# Nanobody substitutions against a gammaproteobacterial cyclase/dehydrase

Target, a cyclase/dehydrase from Gammaproteobacteria: MRTISHSTSLRAEPDRVFELLSHVPNFVDLCDHVEHIERLGDDCYRWTIRAAGMRMGFDVEVCSAIAPEHFAWRSIRGIHNRGSYRLTPDGEGHTRVDFELEYKLNPILDAAVRRVAQSLVERVSGQLMDRAQQRLDAQAPRA

Starting nanobody: QVQLQESGGGLVQAGGSLRLSCAASGNSFSDYFVGWYRQAPGKEREFVAAILATGATVYADSVKGRFTISRDNAKNTVYLQMNSLKPEDTAVYYCASAFGMYWGQGTQVTVSS

Predicted structure:
């Protein structure tokens, strides 16, 4: 099991950050590597991602959604994974986002793709947070 | 969706060769990770070989130098050439894509001593 985690700060209140990040279809627009998300049920989604010349898939079930502070999922098919976002106020209209992802590949495949996976997660996390901030800025009240 | 069908299994004497095929129908799988797995009776399914969309190949240590994985994108087919077969290679061989999202039905390979 490999664990990836990072923290960032977004300029918006926690309830707005939670609304953005807990609506799973939003991720198609937040990350270029997300090719498609299909809703299978109320809390279940099929993800298709493309990275490093590979198309990969997994089905996830939302297992916790406690607005505005916590959102978590676990895989039910495909790449074994689970993860969460934890949101806390970060002062002056900012929200700290603590992201955690665990995943497991066959040991031979993990060794073959390790360098690619690490670099990919770093780029995806940066792009996702940049676009999340842009979208939150665009939706901010103007009065 | 993607449907996978294996073929080419059978009975062969030790030292012999077989070529397995994994044909896809539906969406093209040229951009997918495609792997071969095998399962002997009473054992867990184990990884055998994979070919990445880039063309790079990965093999389990137990089959390196004896098995070769290849891909024909025009036919939506992945091949596993199995040479120098040993009785311990006896198993049901499965084709899989998308890191286990799609699986074939399996094809039996039996290697007699």
């Amino acid at each position: 099991m490999r664990t990836i985690s990072h923290s960032t700060s977004l300029r918006a209140e926690p309830d707005r950050v939670f609304e953005l990040l807990s609506h799973v279809p939003n991720f198609v627009d937040l990350c270029d590597h997300v090719e498609h998300i299909e809703r299978l049920g109320d809390d279940c989604y099929r993800w298709t991602i493309r990275a490093a010349g590979m198309r990969m898939g997994f089905d996830v079930e939302v297992c916790s959604a406690i607005a505005p502070e916590h959102f978590a999922w676990r895989s039910i098919r495909g790449i074994h994974n689970r993860g969460s976002y934890r949101l806390t106020p970060d002062g002056e209209g900012h929200t700290r986002v603590d992201f955690e992802l665990e995943y497991k590949l066959n040991p031979i495949l993990d060794a073959a793709v390790r360098r690619v996976a690490q670099s990919l997660v770093e780029r995806v996390s940066g792009q996702l947070m940049d676009r999340a901030q842009q979208r939150l800025d665009a939706q901010a009240p103007r009065a | 969706q993607v449907q996978l069908q294996e073929s080419g299994g059978g009975l062969v004497q030790a030292g012999g060769s077989l070529r397995l095929s994994c044909a896809a129908s539906g969406n093209s799988f040229s951009d997918y990770f495609v792997g071969w797995y095998r399962q002997a009776p009473g054992k867990e399914r184990e990884f055998v070989a994979a070919i990445l969309a880039t063309g790079a190949t990965v093999y389990a240590d137990s089959v390196k130098g004896r098995f070769t994985i290849s891909r024909d994108n025009a036919k939506n087919t992945v091949y596993l050439q199995m040479n120098s077969l040993k009785p311990e290679d006896t198993a049901v061989y499965y084709c899989a894509s998308a890191f286990g999202m799609y699986w074939g039905q399996g094809t039996q390979v039996t290697v007699s001593s």

The site on the target spans strands carrying R46, R50, M54 through D59 and R77, a loop with G78 and I79, and a helix with I108, L109 and A112. Nanobody numbering is sequential. All structures and binding effects here are computed, not measured. Each mutant is compared with the working design, the best so far.

## 1. Y32R + F99L

In the binder, Y32 (CDR1) rests against target R55, and F99 (CDR3) against target M54, M56, I79, L105 and L109. Predicted binding is reduced, and no reliable pose emerges. An arginine beside target R55 may be repelled, though either substitution could be responsible.

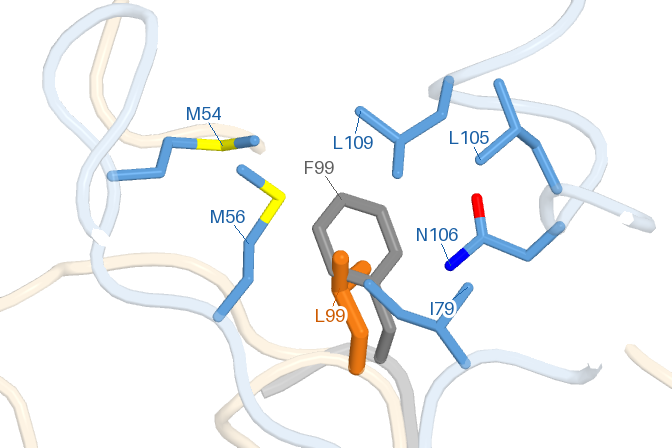
F99L near target M54, M56, I79 and L109, with the old side chain gray, the new one orange and target residues blue. In every panel, a dashed line is a polar contact in that particular model; a bond that most other predictions lack is treated as absent in the text.

## 2. L52N + G100N

L52 (CDR2) lies against target M54, while G100 (CDR3) grazes target G78. The mutant is predicted to bind worse and cannot be placed with confidence. Asparagine may be too polar at 52 or too bulky at 100.

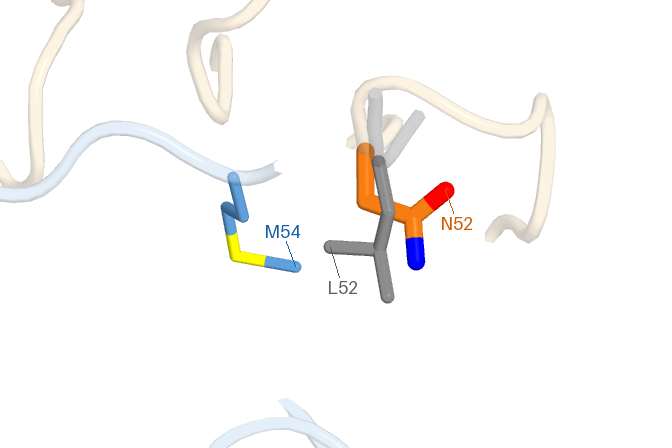
L52N beside target M54.

## 3. V58L + M101Q

V58 (CDR2) touches target I108. M101 (CDR3) lies across target R46, G57, F58, D59 and R77, with a backbone hydrogen bond to R77. Predicted binding is weaker, and the pose is uncertain. Glutamine may give up useful nonpolar packing, but the larger residue at 58 could also contribute.

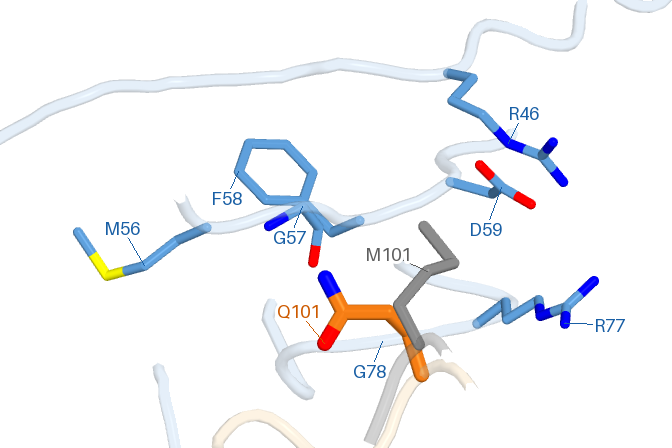
M101Q overlaid on the working design's pose, near target R46, F58 and R77.

## 4. D31L + F99N

D31 (CDR1) forms a salt bridge with target R50, packs against target R55 and hydrogen-bonds to it backbone to backbone. F99 occupies the target's hydrophobic patch around M56. The pair is predicted to be damaging, with no dependable pose. Losing the charge and putting an amide among nonpolar residues are both plausible costs.

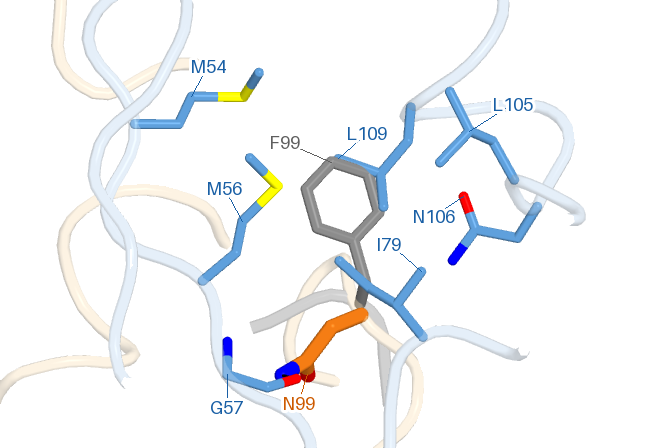
F99N among target M54, M56, I79 and L109.

## 5. A56K + M101L

A56 (CDR2) has no lasting contact, whereas M101 covers the target strands between R46 and R77. Predicted binding is improved, and this becomes the working design. K56 just reaches target A112. L101 keeps methionine's contacts except target D59. Leucine may fill the same space with less flexibility, although its effect cannot be separated from the lysine's.

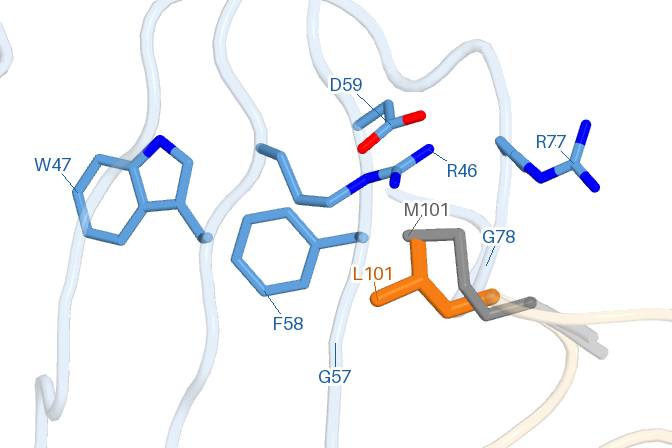
M101L against target R46, G57, F58 and R77.

## 6. Y32Q + A50T

Y32 packs against target R55, and binder A50 (CDR2) brushes target L109. Predicted binding is much weaker, without a credible pose. Glutamine removes a flat ring that can lie along an arginine, and threonine may crowd the target helix.

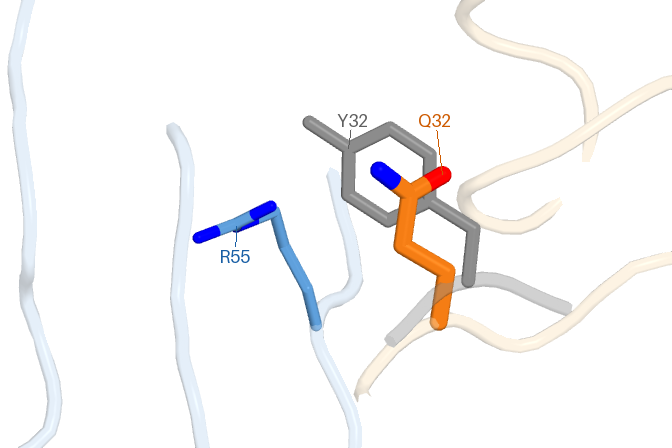
Y32Q beside target R55.

## 7. L101R + Y102D

L101 contacts target R46, G57, F58 and R77, and its CDR3 neighbor Y102 lightly touches both arginines. This mutant is predicted to bind far worse, and its placement is unresolved. A positive charge between target arginines is a likely liability, which the added aspartate does not appear to offset.

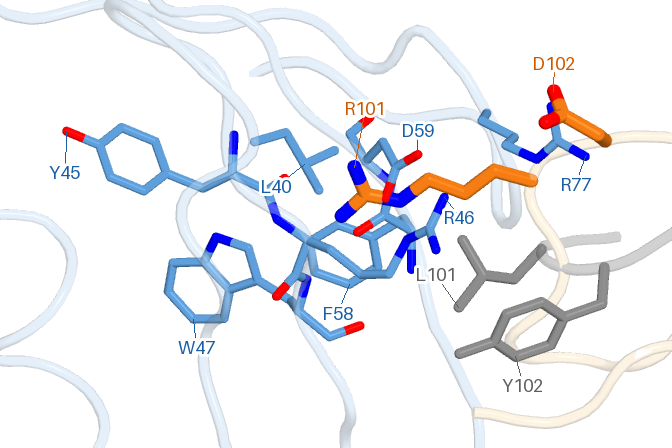
L101R + Y102D overlaid on the working design's pose, near target R46, D59 and R77.

## 8. Y32F + F33P

In CDR1, Y32 meets target R55 and F33 meets target L109. The substitutions are predicted to be advantageous and are carried forward. F32 still packs against R55, suggesting that the hydroxyl is dispensable, while P33 contacts target M54 instead of L109. Proline may hold the loop in a suitable shape.

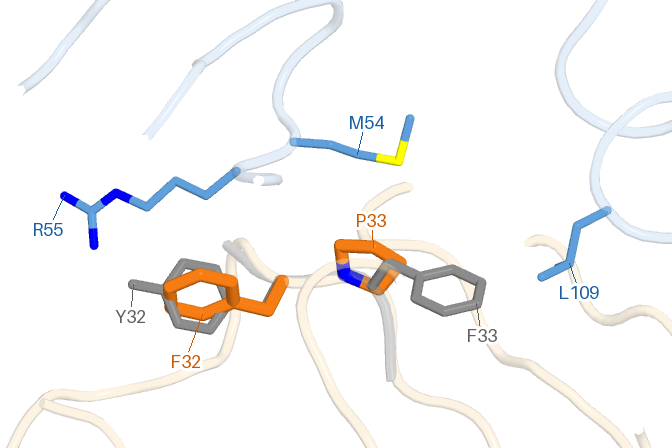
Y32F + F33P near target M54, R55 and L109.

## 9. Y59F + G100P

Y59 (CDR2) only skims target I108. G100 now shares a backbone hydrogen bond with target G78. Predicted binding is sharply reduced, and no convincing pose remains. Proline lacks a backbone NH and restricts the chain's geometry, so it is the likelier cause.

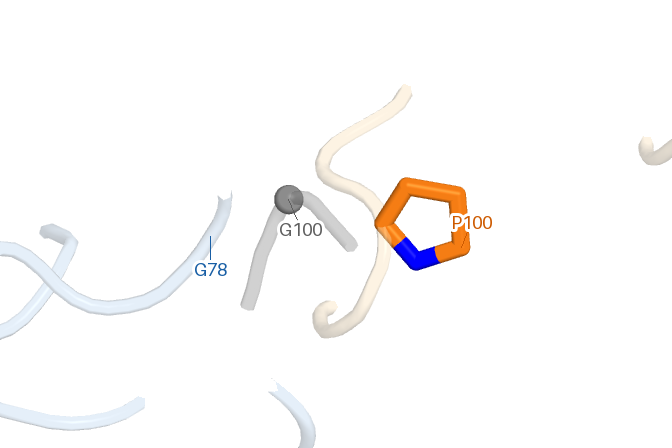
G100P beside target G78.

## 10. D31E + L52R

D31 engages target R50 and R55, and L52 sits against target M54. The combination is predicted to be severely damaging and yields no trustworthy pose. Glutamate keeps the charge but extends its reach, while arginine brings charge to a nonpolar contact. Either could spoil the fit.

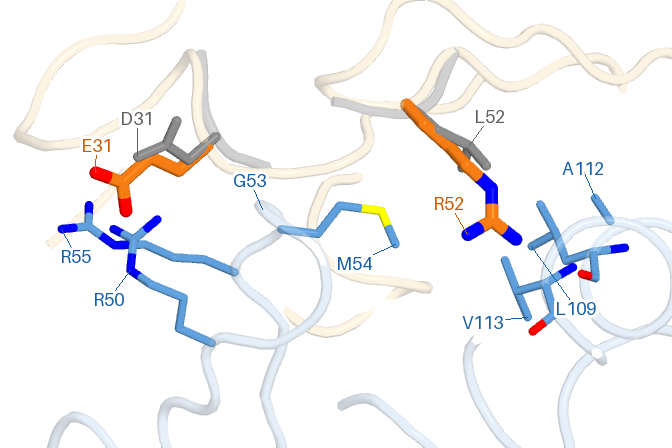
D31E + L52R overlaid on the working design's pose, near target R50, M54 and R55.

## 11. A53H + K56V

A53 (CDR2) touches target M54, and K56 now hydrogen-bonds to the backbone of target A112. Predicted binding is essentially unchanged, so the working design stays. V56 makes no steady contact, but H53 hydrogen-bonds to the backbone of target A52 and packs against target G53 and M54. The gain may balance the loss, or both may matter little.

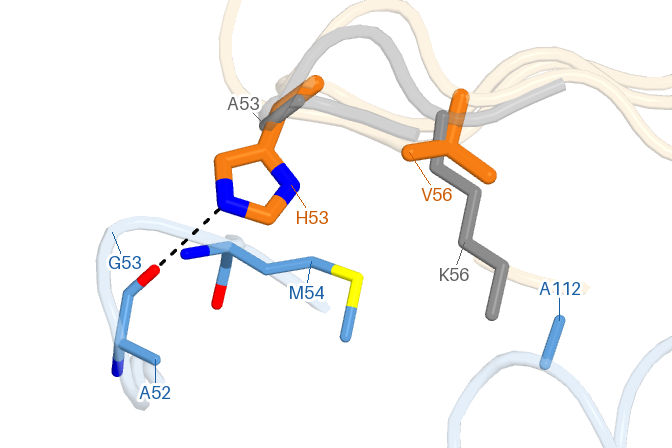
A53H + K56V near target A52, G53, M54 and A112.

## 12. P33I + Y59I

P33 packs against target M54, while Y59 is marginally in touch with target I108. The mutant is predicted to bind worse. I33 loses M54 and only grazes target R55 and L109, and I59 remains peripheral. Poorer packing at 33 may outweigh a new salt bridge between binder D31 and target R55.

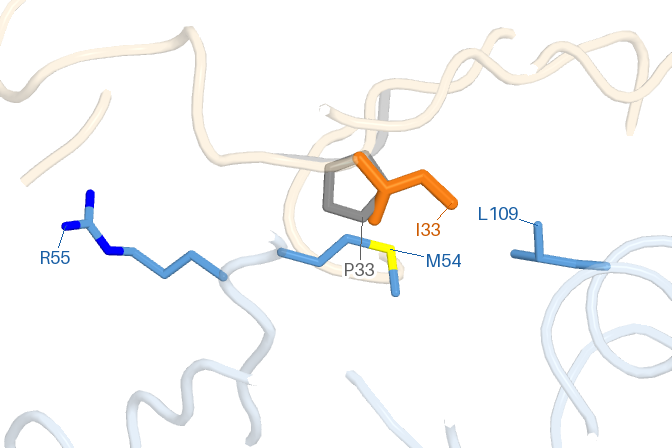
P33I near target M54, R55 and L109.

## 13. K56A + L101I

K56 bonds to the backbone of target A112, and L101 nestles against target R46, G57, F58 and R77. Predicted binding is far weaker, with no well-defined pose. Since losing the lysine is tolerated in mutant 11, albeit alongside H53, suspicion falls on isoleucine, whose branch close to the backbone may fit poorly at 101.

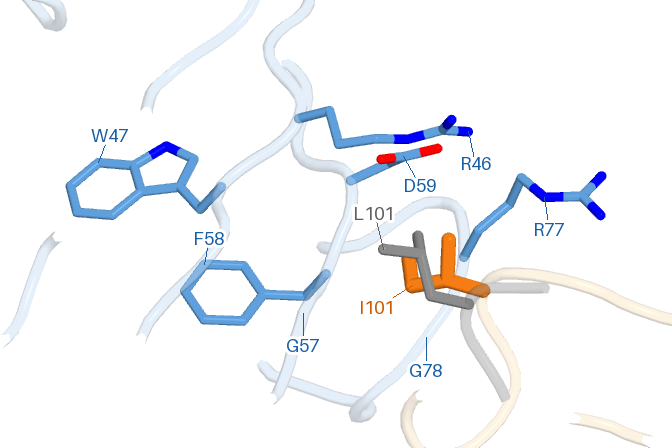
L101I near target R46, G57, F58 and R77.

## 14. P33N + V58L

P33 contacts target M54, and V58 contacts target I108. Predicted binding is reduced. N33 retains M54, L58 shifts to target A112, and binder D31 again gains a salt bridge with target R55. These contacts do not clearly explain the decline, though loss of proline's rigidity would also fit mutant 12.

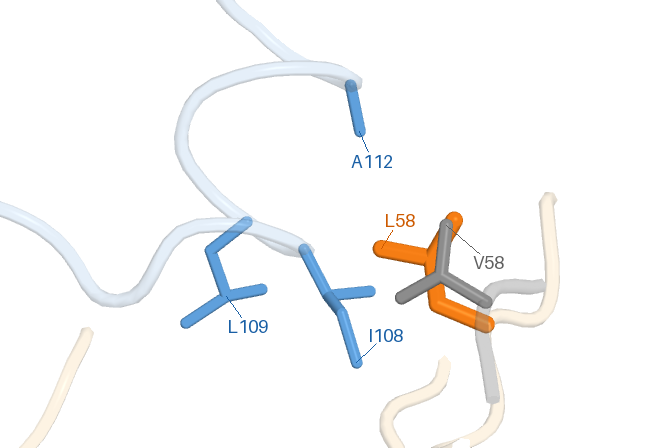
V58L near target I108, L109 and A112.

## 15. D31V + A98E

D31 pairs with target R50 and R55, while A98 (CDR3) packs against target M56. The mutant is predicted to bind much worse, and the pose becomes unreliable. It removes a salt bridge and puts an acid against methionine, both probably costly.

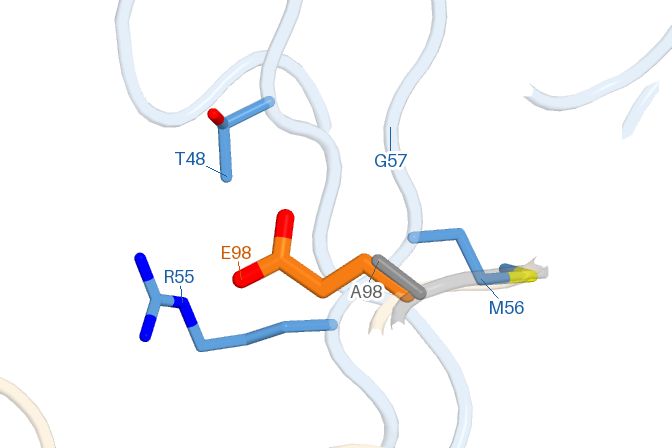
A98E near target R55, M56 and G57.

## 16. F32Y + F99V

F32 lies along target R55, and F99 now contacts target M56, I79 and L109. Predicted binding is stronger, making this the working design. Y32 keeps R55, and V99 keeps M56 and I79 while exchanging L109 for target I108.

Elsewhere, binder D31 gains a salt bridge with target R55, and binder P33 reaches I108 as binder V58 loses it. Framework F47 moves from target N106 and L109 to P107. Valine may let the target helix settle differently. Size alone is an incomplete explanation, since the mutant containing L99 fares worse, though with a different partner substitution.

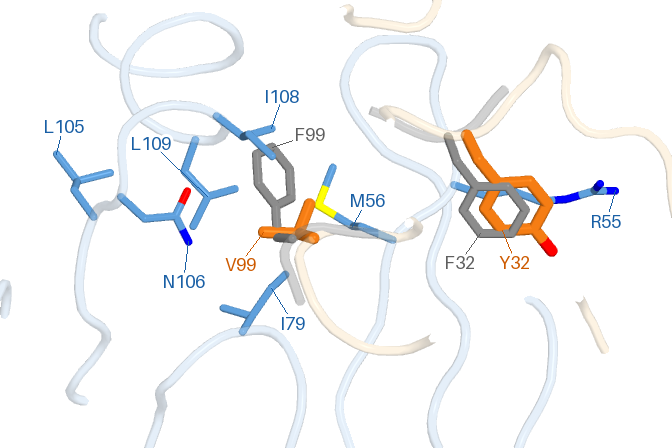
F32Y + F99V near target R55, M56, I79, I108 and L109.

## The resulting design

Mutant 16 is the best overall, carrying F33P + A56K + F99V + M101L relative to the start. Its predicted binding is much stronger than the starting nanobody's, with moderate confidence in the modelled interface.

Final sequence: QVQLQESGGGLVQAGGSLRLSCAASGNSFSDYPVGWYRQAPGKEREFVAAILATGKTVYADSVKGRFTISRDNAKNTVYLQMNSLKPEDTAVYYCASAVGLYWGQGTQVTVSS

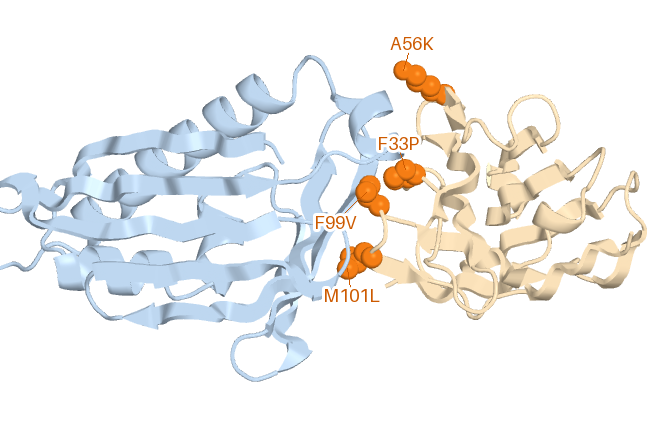
The final complex, with the target pale blue, the binder pale orange and side chains that differ from the start as orange spheres.

## What the predictions favor

Because substitutions come in pairs, these preferences are inferences. In CDR1, the predictions favor aspartate at 31 for target R50 and R55, an aromatic ring at 32 against R55, and proline at 33 against target M54 and I108.

CDR3 combines backbone pairing with nonpolar packing. Binder A98 and G100 hydrogen-bond to the backbones of target G57 and G78, respectively, and appear best kept small. Valine at 99 suits the target's M56, I79 and I108 patch, and leucine at 101 suits the surface between target R46 and R77.

In CDR2, nonpolar A50 and L52 meet the target helix. K56 ends up bonding to the backbone of target A111 but seems replaceable.

The predictions argue against replacing binder D31, P33 or G100, against polar or charged side chains at 52, 98, 99 and 101, and against positive charge at 32. Even conservative changes, such as isoleucine at 101 or leucine at 58, appear only in mutants with weaker predicted binding.